# Mutating a minibinder against a Fluviicola LprI-domain protein

A helical surface crowded with lysines and carboxylates poses an awkward problem: a binder must cover the scattered nonpolar patches without leaving nearby charges stripped of water and unpaired. That was the situation on this target, a lysozyme inhibitor LprI N-terminal domain-containing protein from Fluviicola.

Target sequence: MISRIVFLLIIFQGSYSFSQISDSEMESLKVKWRIDLAKQANELVTKKTKQEQVSVFSDSVQRLFLKDTFIVENLLRKQLDKESSNLGINKANLACSSEYEKLVQKYYEILSAKMKDDDRELLVSWHQEWKKLMDTERVLIGKFMQETYTGGGSIHSIQYTNRLMMQQKNHLLTLIDYLTHMN

Starting 66-residue minibinder: MKKSSEIYLEALKLIEEKNFKNIEDAQKFVKDFLKKKLDNGELSPEQVLYKNEMFQVIIEDRYGKR

This is the structural model for those sequences.
């Protein structure tokens, strides 16, 4: 056991650049992974029992959300498994942030469709104000990432890209909270 | 240029107006609607898949009592 681990570490150290893949190769892997993950996600949501106190709408939203987040979270894990360097982690966080941004738009549109025409302008305004706040925060975080505040450490870029991902995830959770409390 | 969200709302309005008798008829309408938008270039294949999933939530709410 131990000698096998040491041997693998020595070989892995020497083939270190071998574990790094191109952006094109990563995108090809993600296509294949997404197909398999979608199948697994469908199996997962099929097994989910509707609770009697939950409306049909809320149940449908929860099933779709479970499927969507299963795919996004597992794509992140698989990407990190392939590239775990600081650069790889930053790339994975940004890719995951982009996936959550698509989900934010998706669930925002479902919520918009559920609202009366008269009320929809409030939703539009609220969502636009959130985007503006996030853009301002990005600028502020960019200032905090400068050497004046960090001393030049590379760990801060991972904290930054993780924050960007969490911005999208948190807004999505707010949209889900509203959607799942509707009839 | 017509946004993806406007296409979605357009179809929802038509589903409401047509008042299909069952979920299968509503699903057929959505399939045909999205195919037309794909064929005329208003939606990409990815957008069609995306919109179809969104339509299933609304259709299940309206027609798919369990």
């Amino acid at each position: 056991m131990i000698s096998r681990i040491v041997f693998l570490l020595i070989i892995f150290q020497g083939s270190y650049s071998f574990s790094q893949i191109s952006d094109s190769e990563m995108e090809s892997l993600k296509v294949k992974w997404r197909i398999d993950l979608a199948k697994q996600a469908n199996e997962l949501v099929t097994k989910k029992t509707k609770q009697e106190q939950v409306s049909v709408f809320s149940d449908s939203v929860q099933r779709l959300f479970l499927k969507d987040t299963f795919i996004v979270e597992n794509l992140l894990r698989k990407q990190l498994d392939k590239e775990s360097s600081n650069l790889g982690i930053n790339k994975a966080n940004l890719a995951c942030s982009s996936e959550y941004e698509k989900l934010v738009q998706k669930y925002y549109e479902i919520l918009s469709a559920k609202m009366k025409d008269d009320d929809r302008e409030l939703l539009v305004s609220w969502h636009q104000e959130w985007k503006k706040l996030m853009d301002t925060e990005r600028v502020l975080i960019g200032k905090f990432m400068q050497e004046t505040y960090t001393g030049g450490g590379s760990i801060h870029s991972i904290q930054y890209t993780n924050r960007l991902m969490m911005q999208q995830k948190n807004h999505l959770l707010t949209l889900i909270d509203y959607l799942t409390h509707m009839n | 240029m017509k946004k993806s969200s406007e296409i979605y709302l357009e179809a929802l309005k038509l589903i409401e107006e047509k008042n299909f008798k069952n979920i299968e008829d509503a699903q057929k309408f959505v399939k045909d609607f999205l195919k037309k938008k794909l064929d005329n270039g208003e939606l990409s294949p990815e957008q069609v898949l995306y919109k179809n999933e969104m339509f299933q939530v609304i259709i299940e709410d309206r027609y798919g009592k369990r």

The binder met the target through helices 1 and 3, and each candidate was made from the running best and compared with it. All structures and binding effects described here were computed, not measured.

## L9Q

Binder L9, on helix 1, lay against target R120. With glutamine there, predicted binding held about level, and the starting design remained the running best. Q9 found no lasting partner, suggesting that the leucine contact had been worth little.

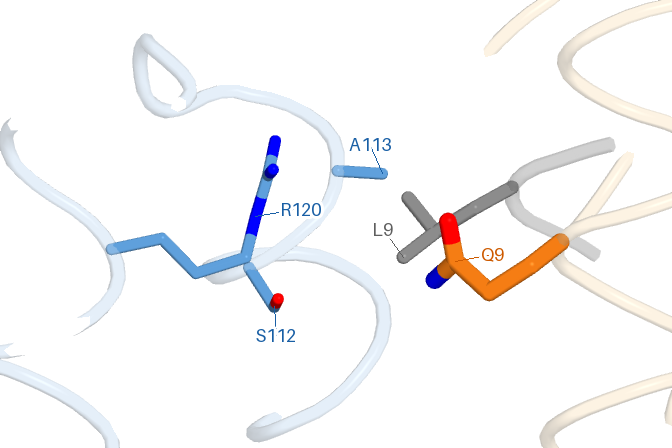
L9Q beside target S112, A113 and R120, with the old side chain gray, the new one orange and target residues blue. Only one of the repeated predictions is pictured each time, with dashes for its possible hydrogen bonds; only those that persist from model to model count as bonds in the text.

## S5T

Binder S5, a turn earlier, rested on target E109. In the modelled complex, S5T bound more favorably and became the running best. T5 kept that contact, while binder S4 gained a hydrogen bond to target E109 and binder I58 met target K114. The added methyl may have subtly reseated the helix.

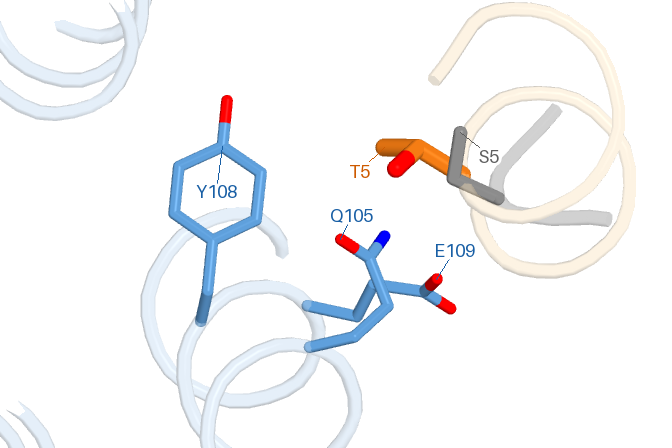
S5T with target Q105, Y108 and E109.

## T5E and L9N

Binder T5 touched target E109, and binder L9 now reached both A113 and R120 on the target. Together, T5E and L9N appeared detrimental to predicted binding and were dropped. The complex could not be placed reliably, so no contacts explained the loss, and neither mutation could be singled out.

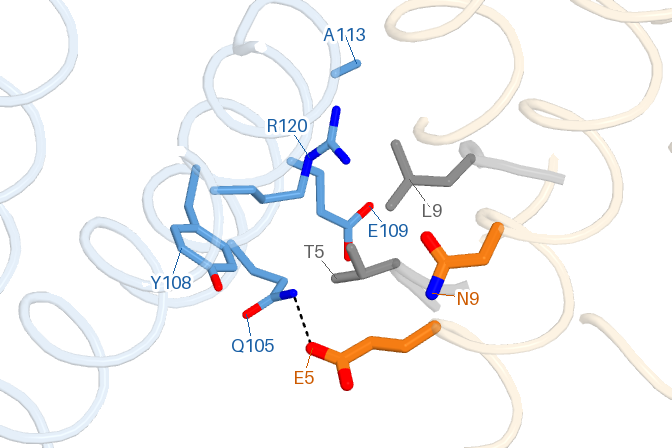
T5E and L9N with target Q105, Y108, E109, A113 and R120.

## E60I and K65R

Binder E60, on helix 3, hydrogen-bonded to target S60, while binder K65, in the terminal loop, paired with target D59 close to target R63. According to the prediction, the double mutant bound far worse than the running best. Its position on the target was uncertain. Isoleucine cannot supply the side-chain hydrogen bond, a plausible cost, although K65R may also have contributed.

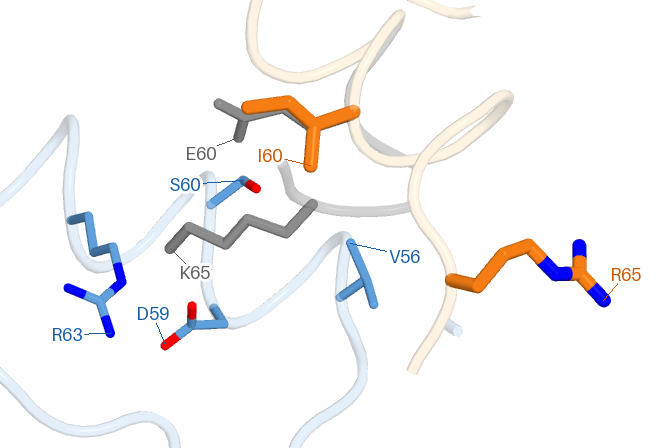
E60I and K65R, laid onto the earlier design's pose, with target V56, D59, S60 and R63.

## L9E

This candidate put glutamate in place of binder L9, which lay on target A113 and R120. Computed affinity fell steeply, and no dependable arrangement emerged. A neighboring arginine was apparently not enough to accommodate an acid. Since glutamine had been tolerated in the starting design, the charge and its desolvation cost were likelier culprits than the missing leucine.

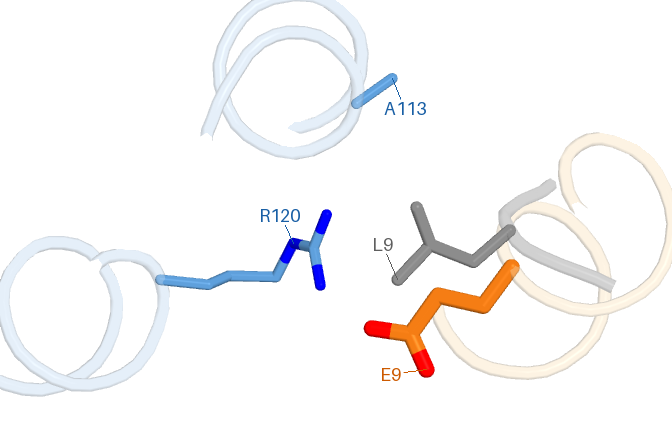
L9E, laid onto the earlier design's pose, with target A113 and R120.

## M54D

Binder M54, midway along helix 3, nestled against target K106, E109 and I110. When it became aspartate, predicted binding worsened greatly. There was no trustworthy complex to inspect, but a carboxylate would probably lose water there and face target E109, at a spot lined by isoleucine and aliphatic side-chain stems.

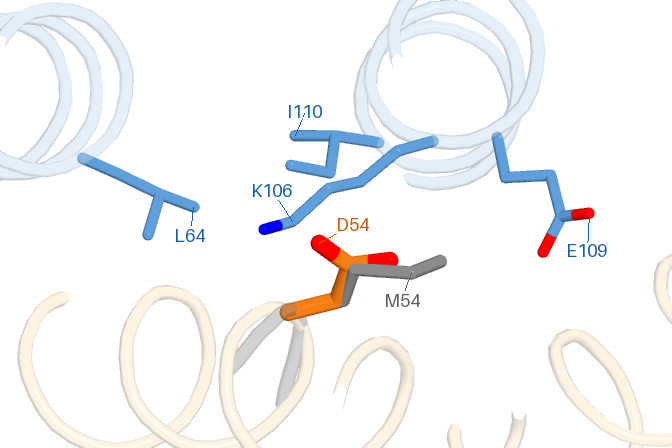
M54D, laid onto the earlier design's pose, with target L64, K106, E109 and I110.

## M1Q and S4R

At the binder's N terminus, M1 grazed target Q105 and Q128, and S4 of helix 1 hydrogen-bonded to target E109. The candidate carrying M1Q and S4R was modelled as binding far less favorably, with no well-defined docking. Replacing a small hydrogen-bonding residue with bulky arginine may have been responsible, but neither mutation was tried alone.

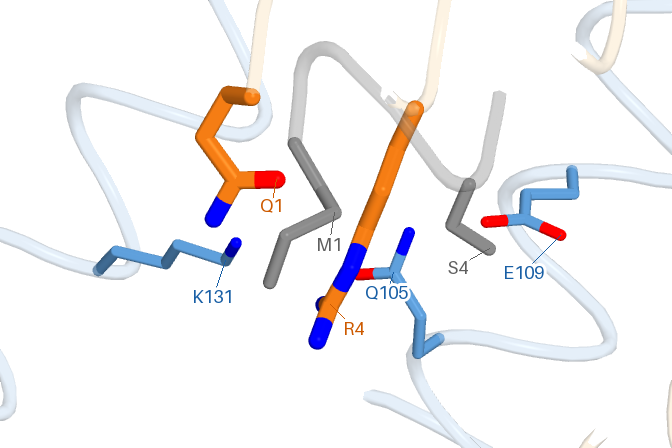
M1Q and S4R with target Q105, E109 and K131.

## E60I and D61L

Near the end of binder helix 3, E60 hydrogen-bonded to target S60, and D61 leaned on target F57 while forming a salt bridge with target K114. Making both hydrophobic appeared highly detrimental in the prediction. The geometry was unresolved, though removing two carboxylates that each had a polar partner offered a reasonable explanation.

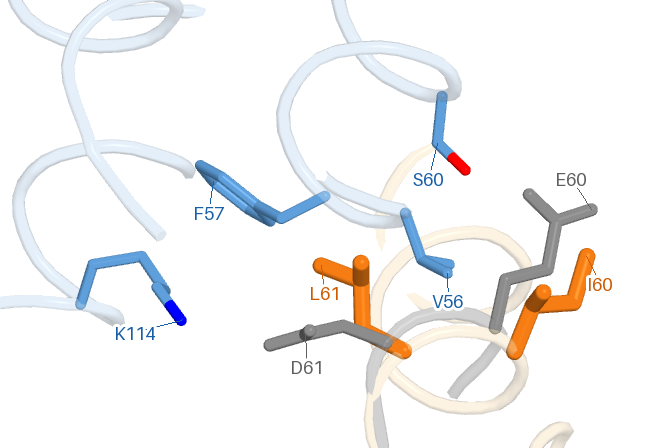
E60I and D61L, laid onto the earlier design's pose, with target V56, F57, S60 and K114.

## T5E and M54V

Binder T5 sat on target E109, and binder M54 on target K106, E109 and I110. With T5E and M54V together, predicted affinity rose sharply, and this candidate became the running best.

V54 kept methionine's partners, whereas E5 only brushed target Q105, Y108, E109, Q128 and K131. The binder shifted, and its Y8 exchanged packing on target A113 for hydrogen bonds to target S112 and the backbone of E109 and A113. Binder S4 lost its hydrogen bond, and binder L9 left target R120. A compact valine may have allowed a better seating, but the gain belonged to the pair.

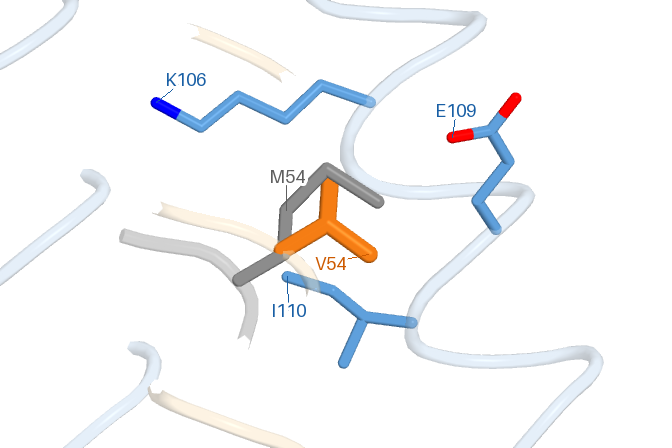
M54V with target K106, E109 and I110.

## D61G

Binder D61 now lay against target F57 and K114, still ion-paired with the lysine. D61G was predicted to bind far worse. Glycine lost the salt bridge and scarcely reached F57, and binder Y8 lost its bond to target S112. New hydrogen bonds from binder Y50 to target E109 and the K106 backbone evidently did not compensate. Glycine may also have loosened the helix.

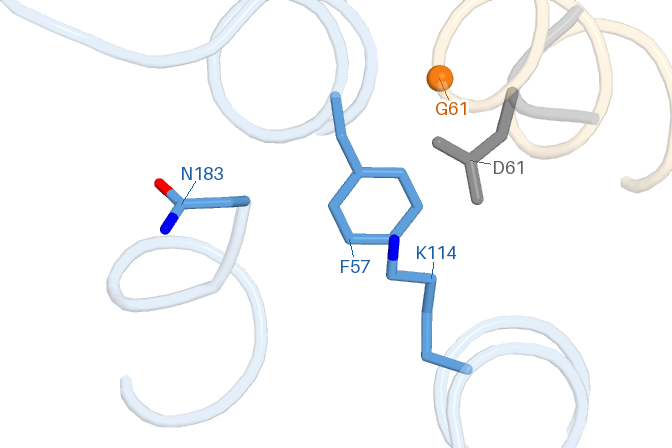
D61G with target F57, K114 and N183.

## D61E

D61E added one methylene to the binder aspartate that engaged target F57 and K114. Predicted binding deteriorated severely. Glutamate retained both the F57 contact and the salt bridge, losing only the packing against K114, so the contacts hardly accounted for so large an effect. The shorter acid may simply have fitted better.

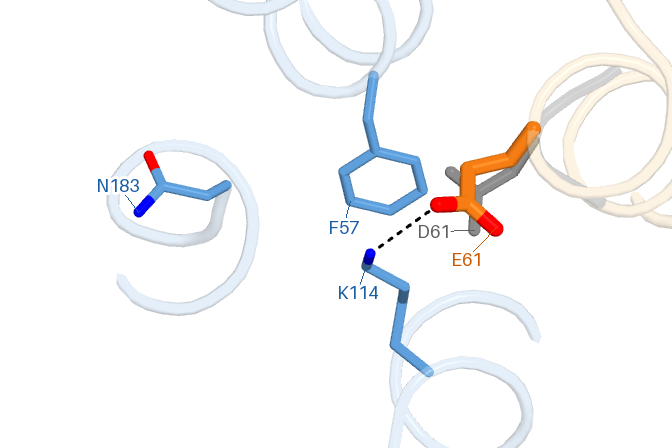
D61E with target F57, K114 and N183.

## L9F

Since the shift, binder L9 had lacked a steady partner on the target. In the modelled complex, L9F bound more favorably and was carried forward as the running best. F9 reached target S112, R120 and V124, while binder E5 gained a hydrogen bond to target Q105 and settled against target Y108. Binder Y8 gave up its bond to the target A113 backbone. The large, uncharged ring probably spanned a gap that leucine could not.

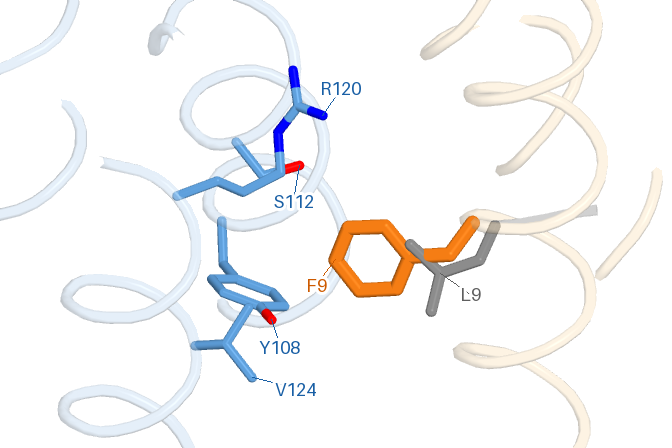
L9F with target Y108, S112, R120 and V124.

## K3S

Binder K3, early in helix 1, made no persistent contact with the target. K3S appeared inconsequential for predicted binding and was not kept. Serine was equally unengaged, as would be expected of a position facing solvent.

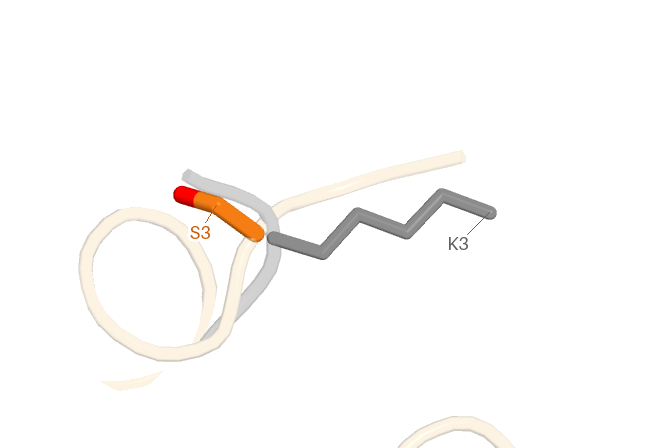
K3S, with no target residue close enough to be drawn.

## L12W and V57I

Binder L12, on helix 1, touched target A113, and binder V57, on helix 3, touched target F57 and I110. According to the prediction, enlarging both made binding far worse. W12 stayed on A113, and I57 additionally reached target S60, V61 and L64. However, binder E5, F9 and E16 lost their respective contacts with target Q105, V124 and R120. Extra bulk at either site may have levered helix 1 out of position.

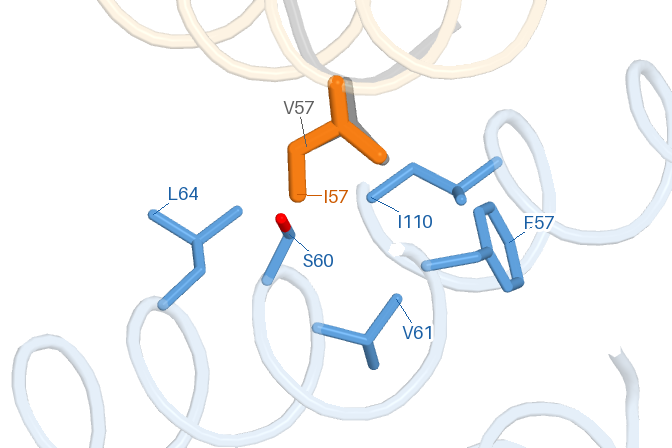
V57I with target F57, S60, V61, L64 and I110.

## E16W

Binder E16, on helix 1, formed a salt bridge with target R120 but also sat near the like charge of target D117. For E16W, computed affinity fell. Tryptophan merely skimmed target A113 and R120. Binder Y50 picked up target L103, but binder F9 lost target V124 and binder V54 lost target E109. Relieving the repulsion apparently did not repay the lost ion pair and packing.

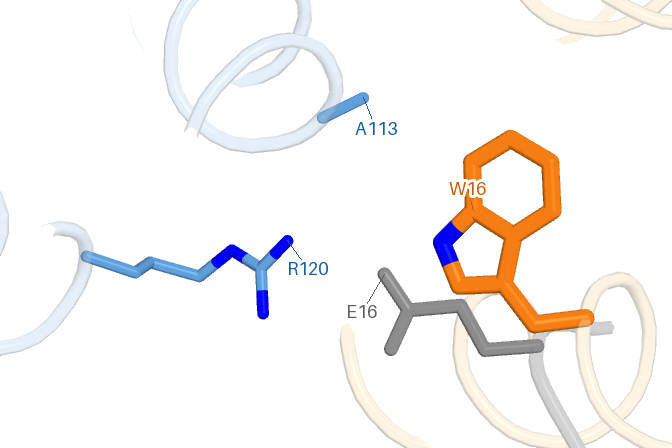
E16W with target A113 and R120.

## D61E in the F9 background

In the running best carrying F9, binder D61 still touched target F57 and paired with target K114. With glutamate substituted, predicted binding worsened. Both interactions survived, so the contacts again left the result unexplained, although the preference for aspartate now held in two backgrounds.

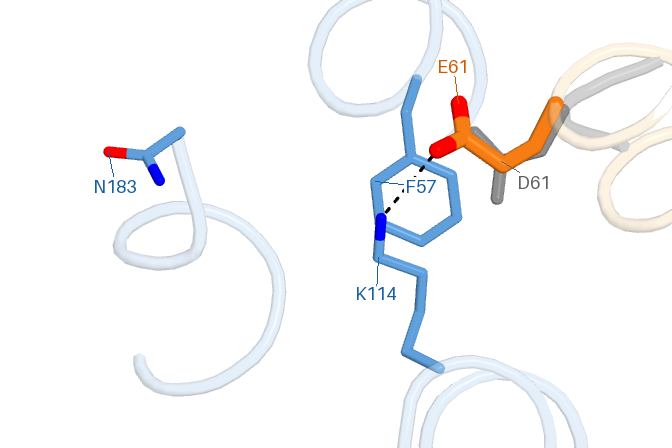
D61E beside target F57, K114 and N183.

## S5E, L9F and M54V together

The best design overall was the L9F candidate, which differed from the start by S5E (by way of threonine), L9F and M54V. Its modelled interface was well defined, and it was predicted to bind far better than the starting design.

Final sequence: MKKSEEIYFEALKLIEEKNFKNIEDAQKFVKDFLKKKLDNGELSPEQVLYKNEVFQVIIEDRYGKR

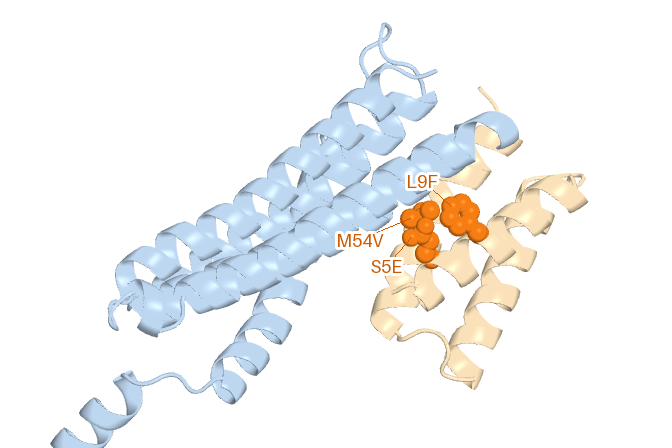
The whole final complex, with the target pale blue, the binder pale orange and the side chains that differ from the start as orange spheres.

## What this target wants from a binder

On binder helix 3, the predictions favored compact nonpolar residues, V54 and V57, over target I110 and F57, flanked by matched charges. Aspartate at binder position 61, paired with target K114, was the best-supported preference. Binder E46, K51 and E53 also formed salt bridges, respectively to target K102, E109, and both K67 and K106, but were never varied.

On binder helix 1, they favored an aromatic F9 against target S112, R120 and V124, and an acidic E16 beside target R120. Binder Y8 hydrogen-bonded to target S112 and the E109 backbone. Binder E5 bonded to target Q105 and Y108 and paired with K131, though its own benefit was never isolated.

The predictions argued against acids at binder positions 9 and 54, glycine or glutamate at 61, and tryptophan at 16. With less certainty, because these came in pairs, they also disfavored hydrophobic residues at 60 and 61, arginine at 4, and added bulk at 12 and 57.